User: Which surface of the target, a YraN family protein, does this antibody Fv cover?

Target sequence: MKRTCYALGRAGEDAAANYLRDTLGWRILERNYKRKHCELDIVADDGTQLVVVEVRTRRGSTCGTALESVTEAKLNRLHRGAHQWRCERGVNRGYRVDLLTVSVRGSRADLQLHRGIV

Starting Fv: VH: QVQLQQPGTELVNPGASLKMSCKTSGYTFTNFHMHWVKQTPGQGLEWIGAIDPVNGKTSYSQKFKGKATLTTDTSSSTAYMQLSSLTSEDSAVYYCARRLGTGLGYWGQGTSVTVSS VL: QIVLTQSPSSLAVSVGEKVTLSCKSSQSLLDEYINDNYLAWYQQKSGRSPKLLLHWGSERHSGVPDRFTGSGSGTDFTLTISSVKAEDLAVYYCQQTYDKASTFGGGTKLEIK

Co-folded model of the target and the binder:
């Protein structure tokens, strides 16, 4: 149970990174940035600006149920994480927050990018 | 299949305004910036500007500020460019092009604009 | 604004020859953190829309033959066609997207002898 749920989340994040890089042509700058009060799933560059990508993975549901809203509290944590990441890396660039949903059905994954959820 | 459809030709009078369309299909419209490019016959490519369809933010070449206005209609997956106060110097082919990474991955066939002298 | 200077302005080569086209930028297009360049290359055949060849300086767009390669970084960039085919007759452009206001180079016209 725990191992299966953890493995699904990790596979979803790998699928997300591959999609961003291979399909959208983005550069992945960092994955799984963790600090005491924040986590960033993916930090990328879409060729225009920095993008903090929140990845959400689910199994067995329709692809349409991936519209779970990112809460205001989660958005605040993402913004704090982005600020800390930029300070630590010496990056002075604007960014946006995107949601990338990964819906897994059998051996297939359906990915949907929701740009600019902030 | 990604497609950007533009009207083929426009004949306009000097001093008029022209709003041209770029209707898209085959991808999620809001996931990519839309760019516009001018090409005068026998000349190179000139970047006009770009628009982010999520929030409507635009960037313009300094030459085209006040000349071009970029908008989108997300419900129809269509980008628009309006050119104001047309002169013969505006006679050109105008392309819409969808961003991909650091480049423009997909292009419309272009709208040929002729401003009568 | 960032000026891109392409050279030569034109050239004519035989099928099978190696071609090297230059794009020089008035400012560095390298983002030092990501260690990558905000530059793209295009091919435009007469009467047609431009076609993306490379982005990120050297990454081929889907469907672009591997005889097209990009190299260089910062201010100096090169497009190489390792063995020119008759179908490569075109004008080639570079574009920077480093600045908020993008610009194109003046183009290089490649003719086949």
């Amino acid at each position: 149970m725990k191992r299966t749920c953890y493995a699904l989340g990790r596979a979803g994040e790998d699928a997300a990174a591959n999609y961003l890089r291979d399909t959208l042509g983005w550069r992945i700058l960092e994955r799984n940035y963790k600090r005491k009060h924040c986590e960033l799933d993916i930090v990328a560059d879409d060729g225009t600006q920095l993008v903090v990508v929140e990845v959400r993975t689910r199994r067995g549901s329709t692809c349409g149920t991936a519209l779970e809203s990112v809460t205001e509290a989660k958005l605040n944590r993402l913004h704090r994480g982005a600020h800390q990441w930029r300070c630590e890396r010496g990056v002075n660039r604007g960014y946006r927050v995107d949601l990338l949903t990964v819906s897994v059905r059998g051996s297939r994954a359906d990915l949907q990018l929701h740009r600019g959820i902030v | 299949q990604v497609q950007l459809q533009q009207p083929g030709t426009e004949l306009v009078n000097p001093g008029a305004s022209l709003k041209m369309s770029c209707k898209t299909s085959g991808y999620t419209f809001t996931n990519f910036h839309m760019h516009w490019v001018k090409q005068t016959p026998g000349q190179g490519l000139e970047w006009i500007g770009a628009i982010d369809p999520v929030n409507g933010k635009t960037s313009y070449s300094q030459k085209f500020k006040g000349k071009a206005t970029l908008t989108t209609d997300t419900s129809s997956s269509t980008a628009y460019m309006q050119l104001s106060s047309l002169t013969s110097e505006d006679s050109a082919v105008y392309y819409c092009a969808r961003r991909l990474g650091t480049g423009l991955g997909y292009w419309g066939q272009g709208t040929s604009v002729t401003v009568s002298s | 604004q960032i000026v891109l200077t392409q050279s030569p302005s034109s050239l004519a080569v035989s099928v099978g020859e190696k071609v090297t086209l230059s794009c020089k930028s008035s400012q560095s297009l390298l983002d030092e953190y990501i260690n990558d360049n905000y530059l793209a290359w295009y091919q435009q055949k007469s009467g047609r829309s431009p076609k993306l060849l490379l982005h990120w300086g050297s990454e081929r767009h889907s469907g672009v033959p591997d005889r097209f390669t990009g190299s260089g970084s910062g201010t100096d960039f090169t497009l190489t066609i390792s063995s020119v085919k008759a179908e490569d007759l075109a004008v080639y452009y570079c574009q920077q997207t480093y600045d908020k206001a993008s610009t194109f180079g003046g183009g290089t016209k490649l003719e086949i002898k």

Advisor: It covers a helix end and the adjoining loop and strand, from L24 to L29, along with the stretch from D45 to T48 and the areas around R93 and R115. H: and L: mark the antibody's heavy and light chains, target residues have no prefix, and numbering is sequential along each chain. All structures and binding outcomes here are computed predictions, not measurements.

User: What happens with H:N31D and L:Y38K together?

Advisor: H:N31 in CDR-H1 rests against L113, while L:Y38 in CDR-L1 hydrogen bonds to D45 and R93 and lies against G47. Predicted affinity decreases sharply, so the starting Fv remains the working design. No reliable bound arrangement emerges. Lysine may be a poor partner for a site holding both an acid and a base, but either mutation could be responsible.

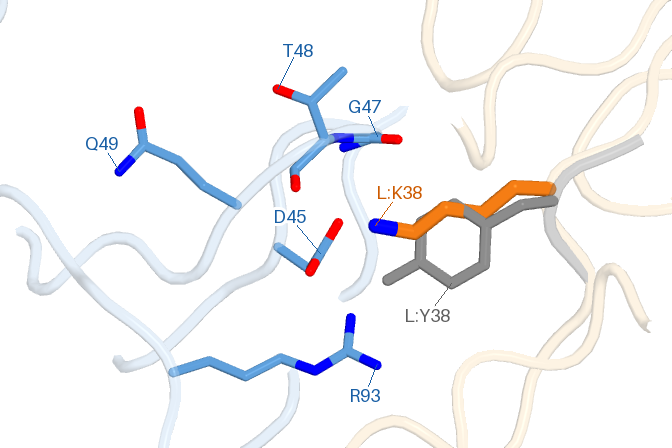
L:Y38K beside target D45, G47 and R93, with the old side chain gray, the new one orange and target residues blue. These views use one predicted model apiece and draw its polar contacts as dashes; only those that persist from model to model count as bonds in the text.

User: What about L:Y38E alone?

Advisor: This replaces the same tyrosine between D45 and R93. It is expected to reduce affinity greatly and is set aside. Its contacts are uncertain, but glutamate probably brings a negative charge near D45 while giving up the ring that covers G47.

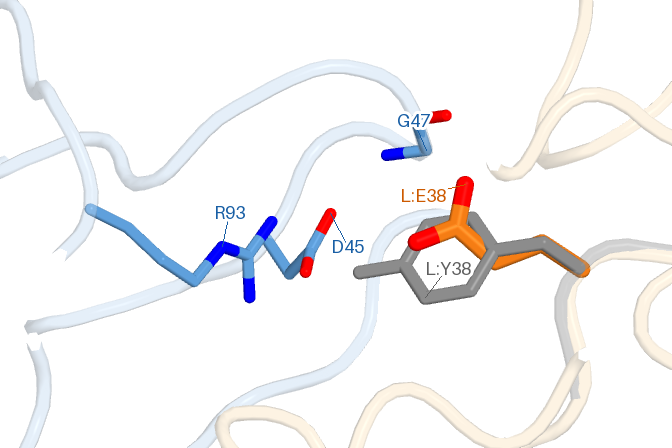
L:Y38E, overlaid on the earlier design's pose, with target D45, G47 and R93.

User: And H:V54F with L:I34T?

Advisor: H:V54 in CDR-H2 touches R115, and L:I34 in CDR-L1 touches L29. Predicted affinity increases, and this becomes the working design. Both new residues keep those partners, while L:W56 gains contact with W26 and H:N31 loses contact with L113. An aromatic ring may suit arginine's flat, charged end better than valine does, though the gain belongs to the pair of mutations.

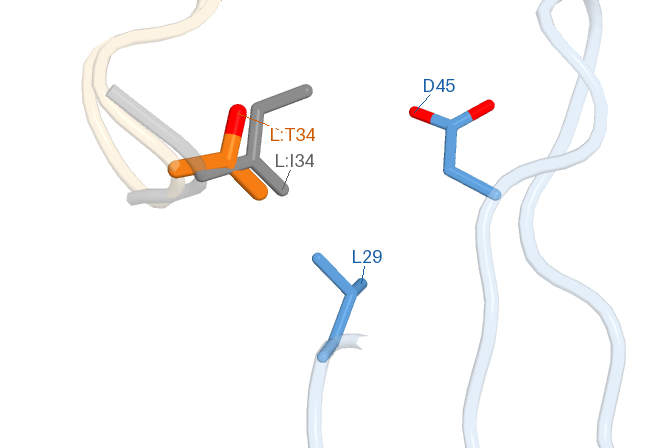
L:I34T with target L29 and D45.

User: Suppose H:F54V is combined with L:Y38A?

Advisor: H:F54 lies against R115, and L:Y38 now hydrogen bonds to D45 and covers G47. Predicted affinity decreases steeply, so neither mutation is kept. The complex cannot be modelled with confidence. Alanine lacks both the ring and the hydroxyl of tyrosine, a plausible cause, although the return to valine may contribute.

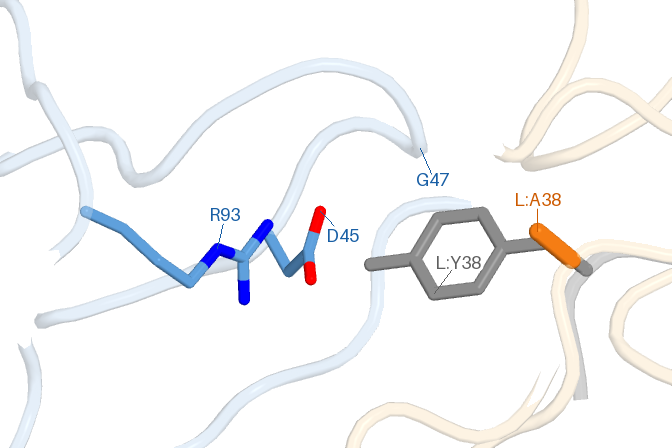
L:Y38A with target D45, G47 and R93.

User: How does H:F54D fare?

Advisor: It replaces the ring touching R115 with a short acid. This is expected to reduce affinity substantially, and phenylalanine stays. There is no dependable picture of the new contacts. R115 already has a salt bridge with H:D52, so a second acid may add repulsion within the loop while removing useful nonpolar surface.

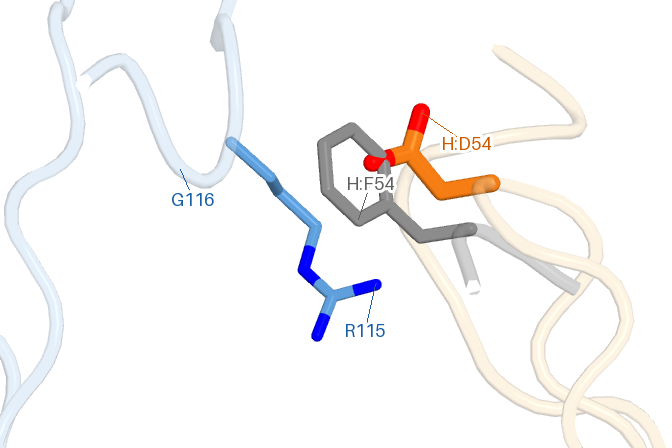
H:F54D with target R115 and G116.

User: What does L:Y38P do?

Advisor: The tyrosine that bonds to D45 and rests on G47 becomes proline. Predicted affinity decreases greatly, and the working design stands. The binding geometry is unresolved, but proline cannot supply the side-chain hydrogen bond and may also distort the backbone.

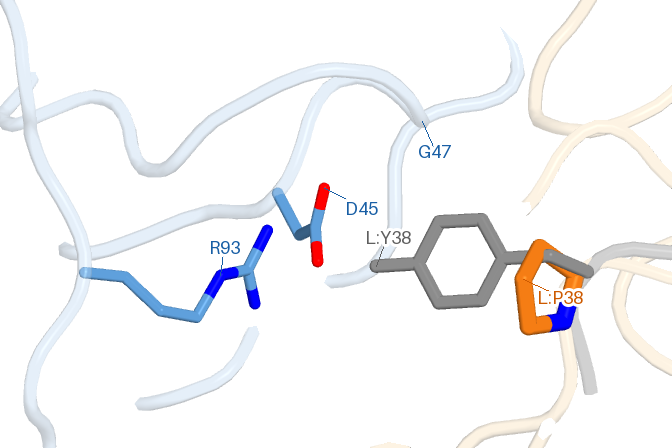
L:Y38P with target D45, G47 and R93.

User: What about L:D36R?

Advisor: L:D36 in CDR-L1 sits against R27 and forms a salt bridge with it. Reversing the charge is expected to reduce affinity severely, so the mutation is dropped. No trustworthy placement is found for this design. Repulsion between the two arginines is a likely explanation.

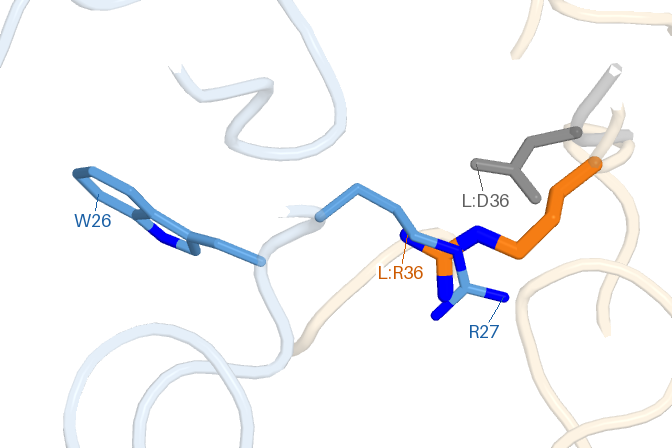
L:D36R, overlaid on the earlier design's pose, with target W26 and R27.

User: And L:D36L at the same position?

Advisor: Here the aspartate paired with R27 gives way to a nonpolar side chain. Predicted affinity increases, and the mutation joins the working design. L:L36 nestles against both R27 and D45, and L:Y38 gains packing against D45 too. The added packing, perhaps with relief from having an acid near D45, seems to outweigh the lost salt bridge. R27 also has another acidic partner in L:E59.

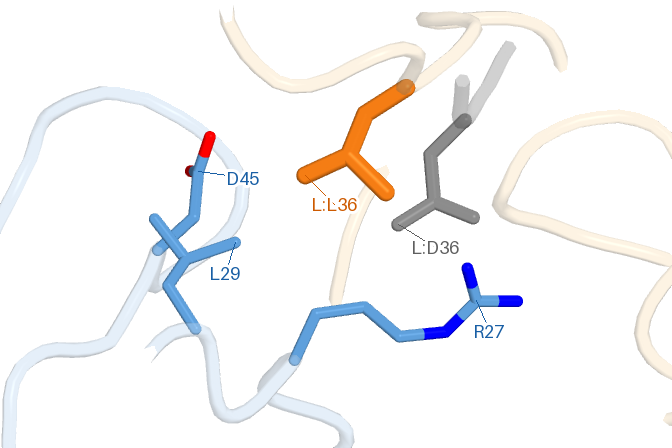
L:D36L with target R27, L29 and D45.

User: What follows from H:R99Q?

Advisor: H:R99 in CDR-H3 hydrogen bonds to the backbone of G47 and leans on T48. The mutation is expected to enhance affinity and is carried forward. Glutamine hydrogen bonds to T48 instead. A shorter, neutral side chain may fit this loop more easily and cost less to draw out of water.

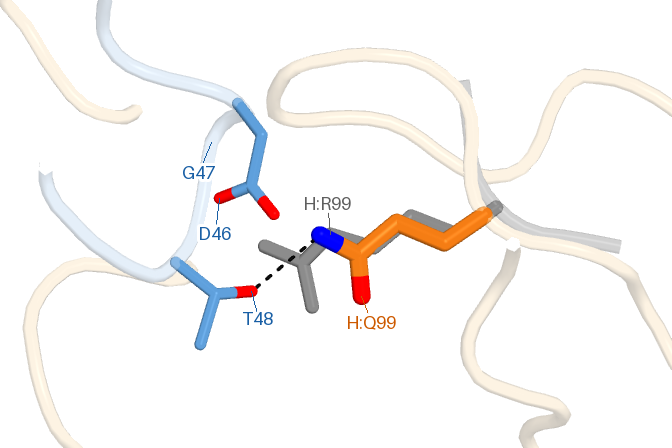
H:R99Q with target D46, G47 and T48.

User: How about H:G101S together with L:Y38N?

Advisor: H:G101 in CDR-H3 only grazes L24, G25, D46 and G47. L:Y38 hydrogen bonds to D45 and R93 and presses against D45 and G47. Predicted affinity decreases, and both mutations are left behind. Serine contacts G25, but asparagine merely brushes G47. Elsewhere, L:D31 gains packing against R93, while H:N31 loses its packing against L113 and H:L100 against G25. The missing tyrosine bonds may explain the result, though this pair cannot separate the two effects.

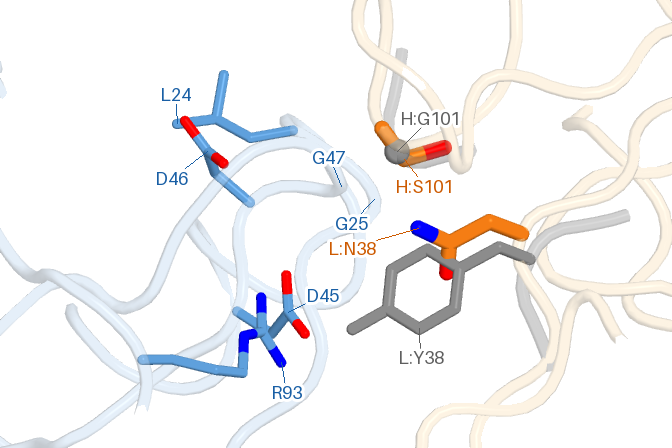
H:G101S and L:Y38N with target L24, G25, D45, G47 and R93.

User: What happens with H:F32M and L:T34S?

Advisor: H:F32 in CDR-H1 rests on L24, and L:T34 on L29. Predicted affinity is essentially unchanged, so the working design stays as it is. Both replacements make only faint contact with those leucines, and L:L36 loses its contact with D45. The thinner packing carries no evident cost, which suggests that these positions have some tolerance.

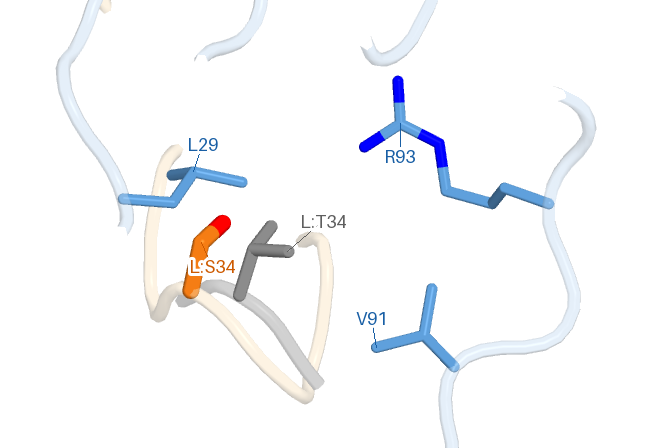
L:T34S with target L29, V91 and R93.

User: And L:Y38N by itself?

Advisor: This changes only the tyrosine that links D45 and R93 and covers G47. It is expected to reduce affinity and is not adopted. Asparagine again scarcely reaches G47 and makes neither hydrogen bond, while L:D31 comes close to the like-charged D45. A short polar side chain apparently cannot stand in for tyrosine, so the earlier paired loss need not involve H:G101S.

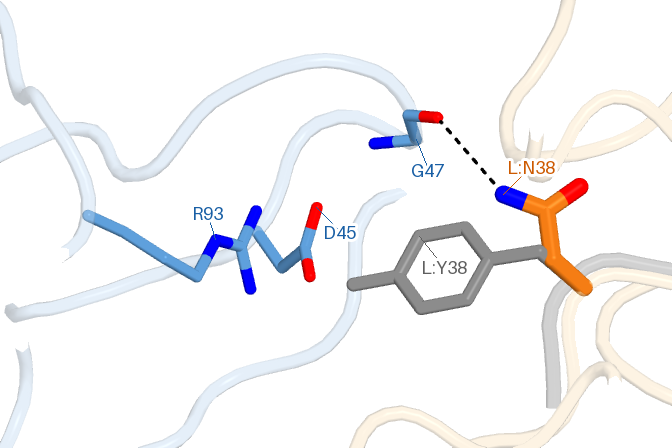
L:Y38N with target D45, G47 and R93.

User: What is the effect of H:F54A?

Advisor: In the working design, H:F54 lies across R115 and G116. Predicted affinity decreases sharply, so the ring is retained. Alanine hardly reaches R115. The backbone of H:N31 gains a hydrogen bond to R115, but the bonds from H:N31 to the L113 backbone and from H:Q99 to T48 disappear, as does the contact of H:L100 with G25. Nonpolar bulk here probably helps seat the other heavy-chain loops.

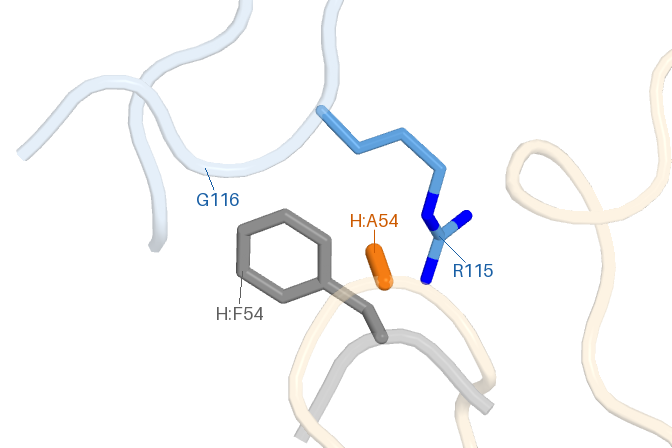
H:F54A with target R115 and G116.

User: What about H:F32L with H:L100H?

Advisor: H:F32 touches L24, and H:L100 in CDR-H3 touches L24 and G25. Together the mutations are expected to enhance affinity, and both enter the working design. The new side chains keep the same partners, and hydrogen bonds appear elsewhere: from the H:N31 backbone to R115, from H:Q99 to the D46 backbone, and between the backbones of H:G101 and L24. The loops may settle more closely onto the target, but neither mutation can be credited alone.

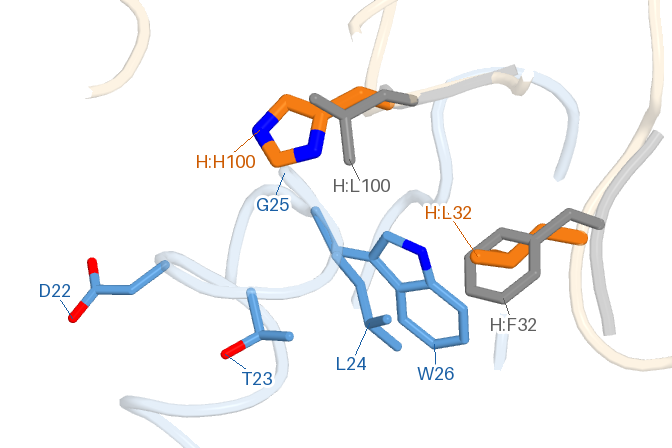
H:L100H and H:F32L with target T23, L24, G25 and W26.

User: Which design comes out best overall?

Advisor: The best carries H:F32L, H:V54F, H:R99Q, H:L100H, L:I34T and L:D36L. Its predicted affinity is far above that of the starting Fv, and its interface is modelled with confidence.

Final Fv: VH: QVQLQQPGTELVNPGASLKMSCKTSGYTFTNLHMHWVKQTPGQGLEWIGAIDPFNGKTSYSQKFKGKATLTTDTSSSTAYMQLSSLTSEDSAVYYCARQHGTGLGYWGQGTSVTVSS VL: QIVLTQSPSSLAVSVGEKVTLSCKSSQSLLDEYTNLNYLAWYQQKSGRSPKLLLHWGSERHSGVPDRFTGSGSGTDFTLTISSVKAEDLAVYYCQQTYDKASTFGGGTKLEIK

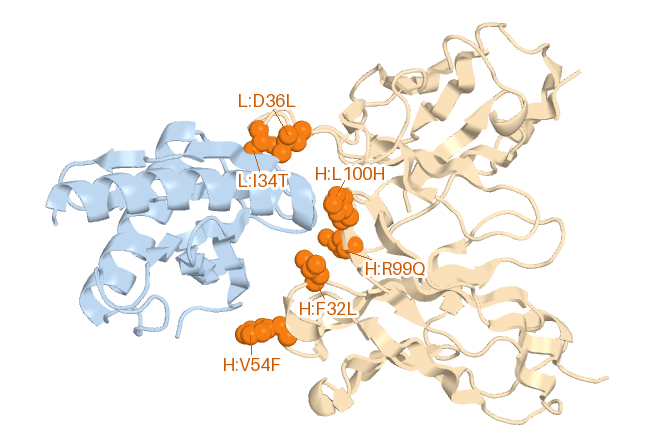
The whole final complex, with the target pale blue, the binder pale orange and side chains that differ from the start as orange spheres.

User: So what does this target want from a binder?

Advisor: The predictions favor two aromatic anchors: tyrosine at L:38, bonding to D45 and R93 over G47, and phenylalanine at H:54, against R115 and G116. They also favor leucine at L:36 beside R27 and D45, and a neutral hydrogen-bonding glutamine at H:99 near T48. Leucine at H:32 and histidine at H:100 suit the L24 patch as a pair, while L:34 appears more forgiving.

The modelled salt bridges from H:D52 to R115, L:D31 to R93 and L:E59 to R27 are present in the best design, though no mutation tests them. Despite those target arginines, the predictions argue against adding an acid at either anchor. They also disfavor shrinking H:54, placing arginine at L:36, and every tested replacement of L:Y38.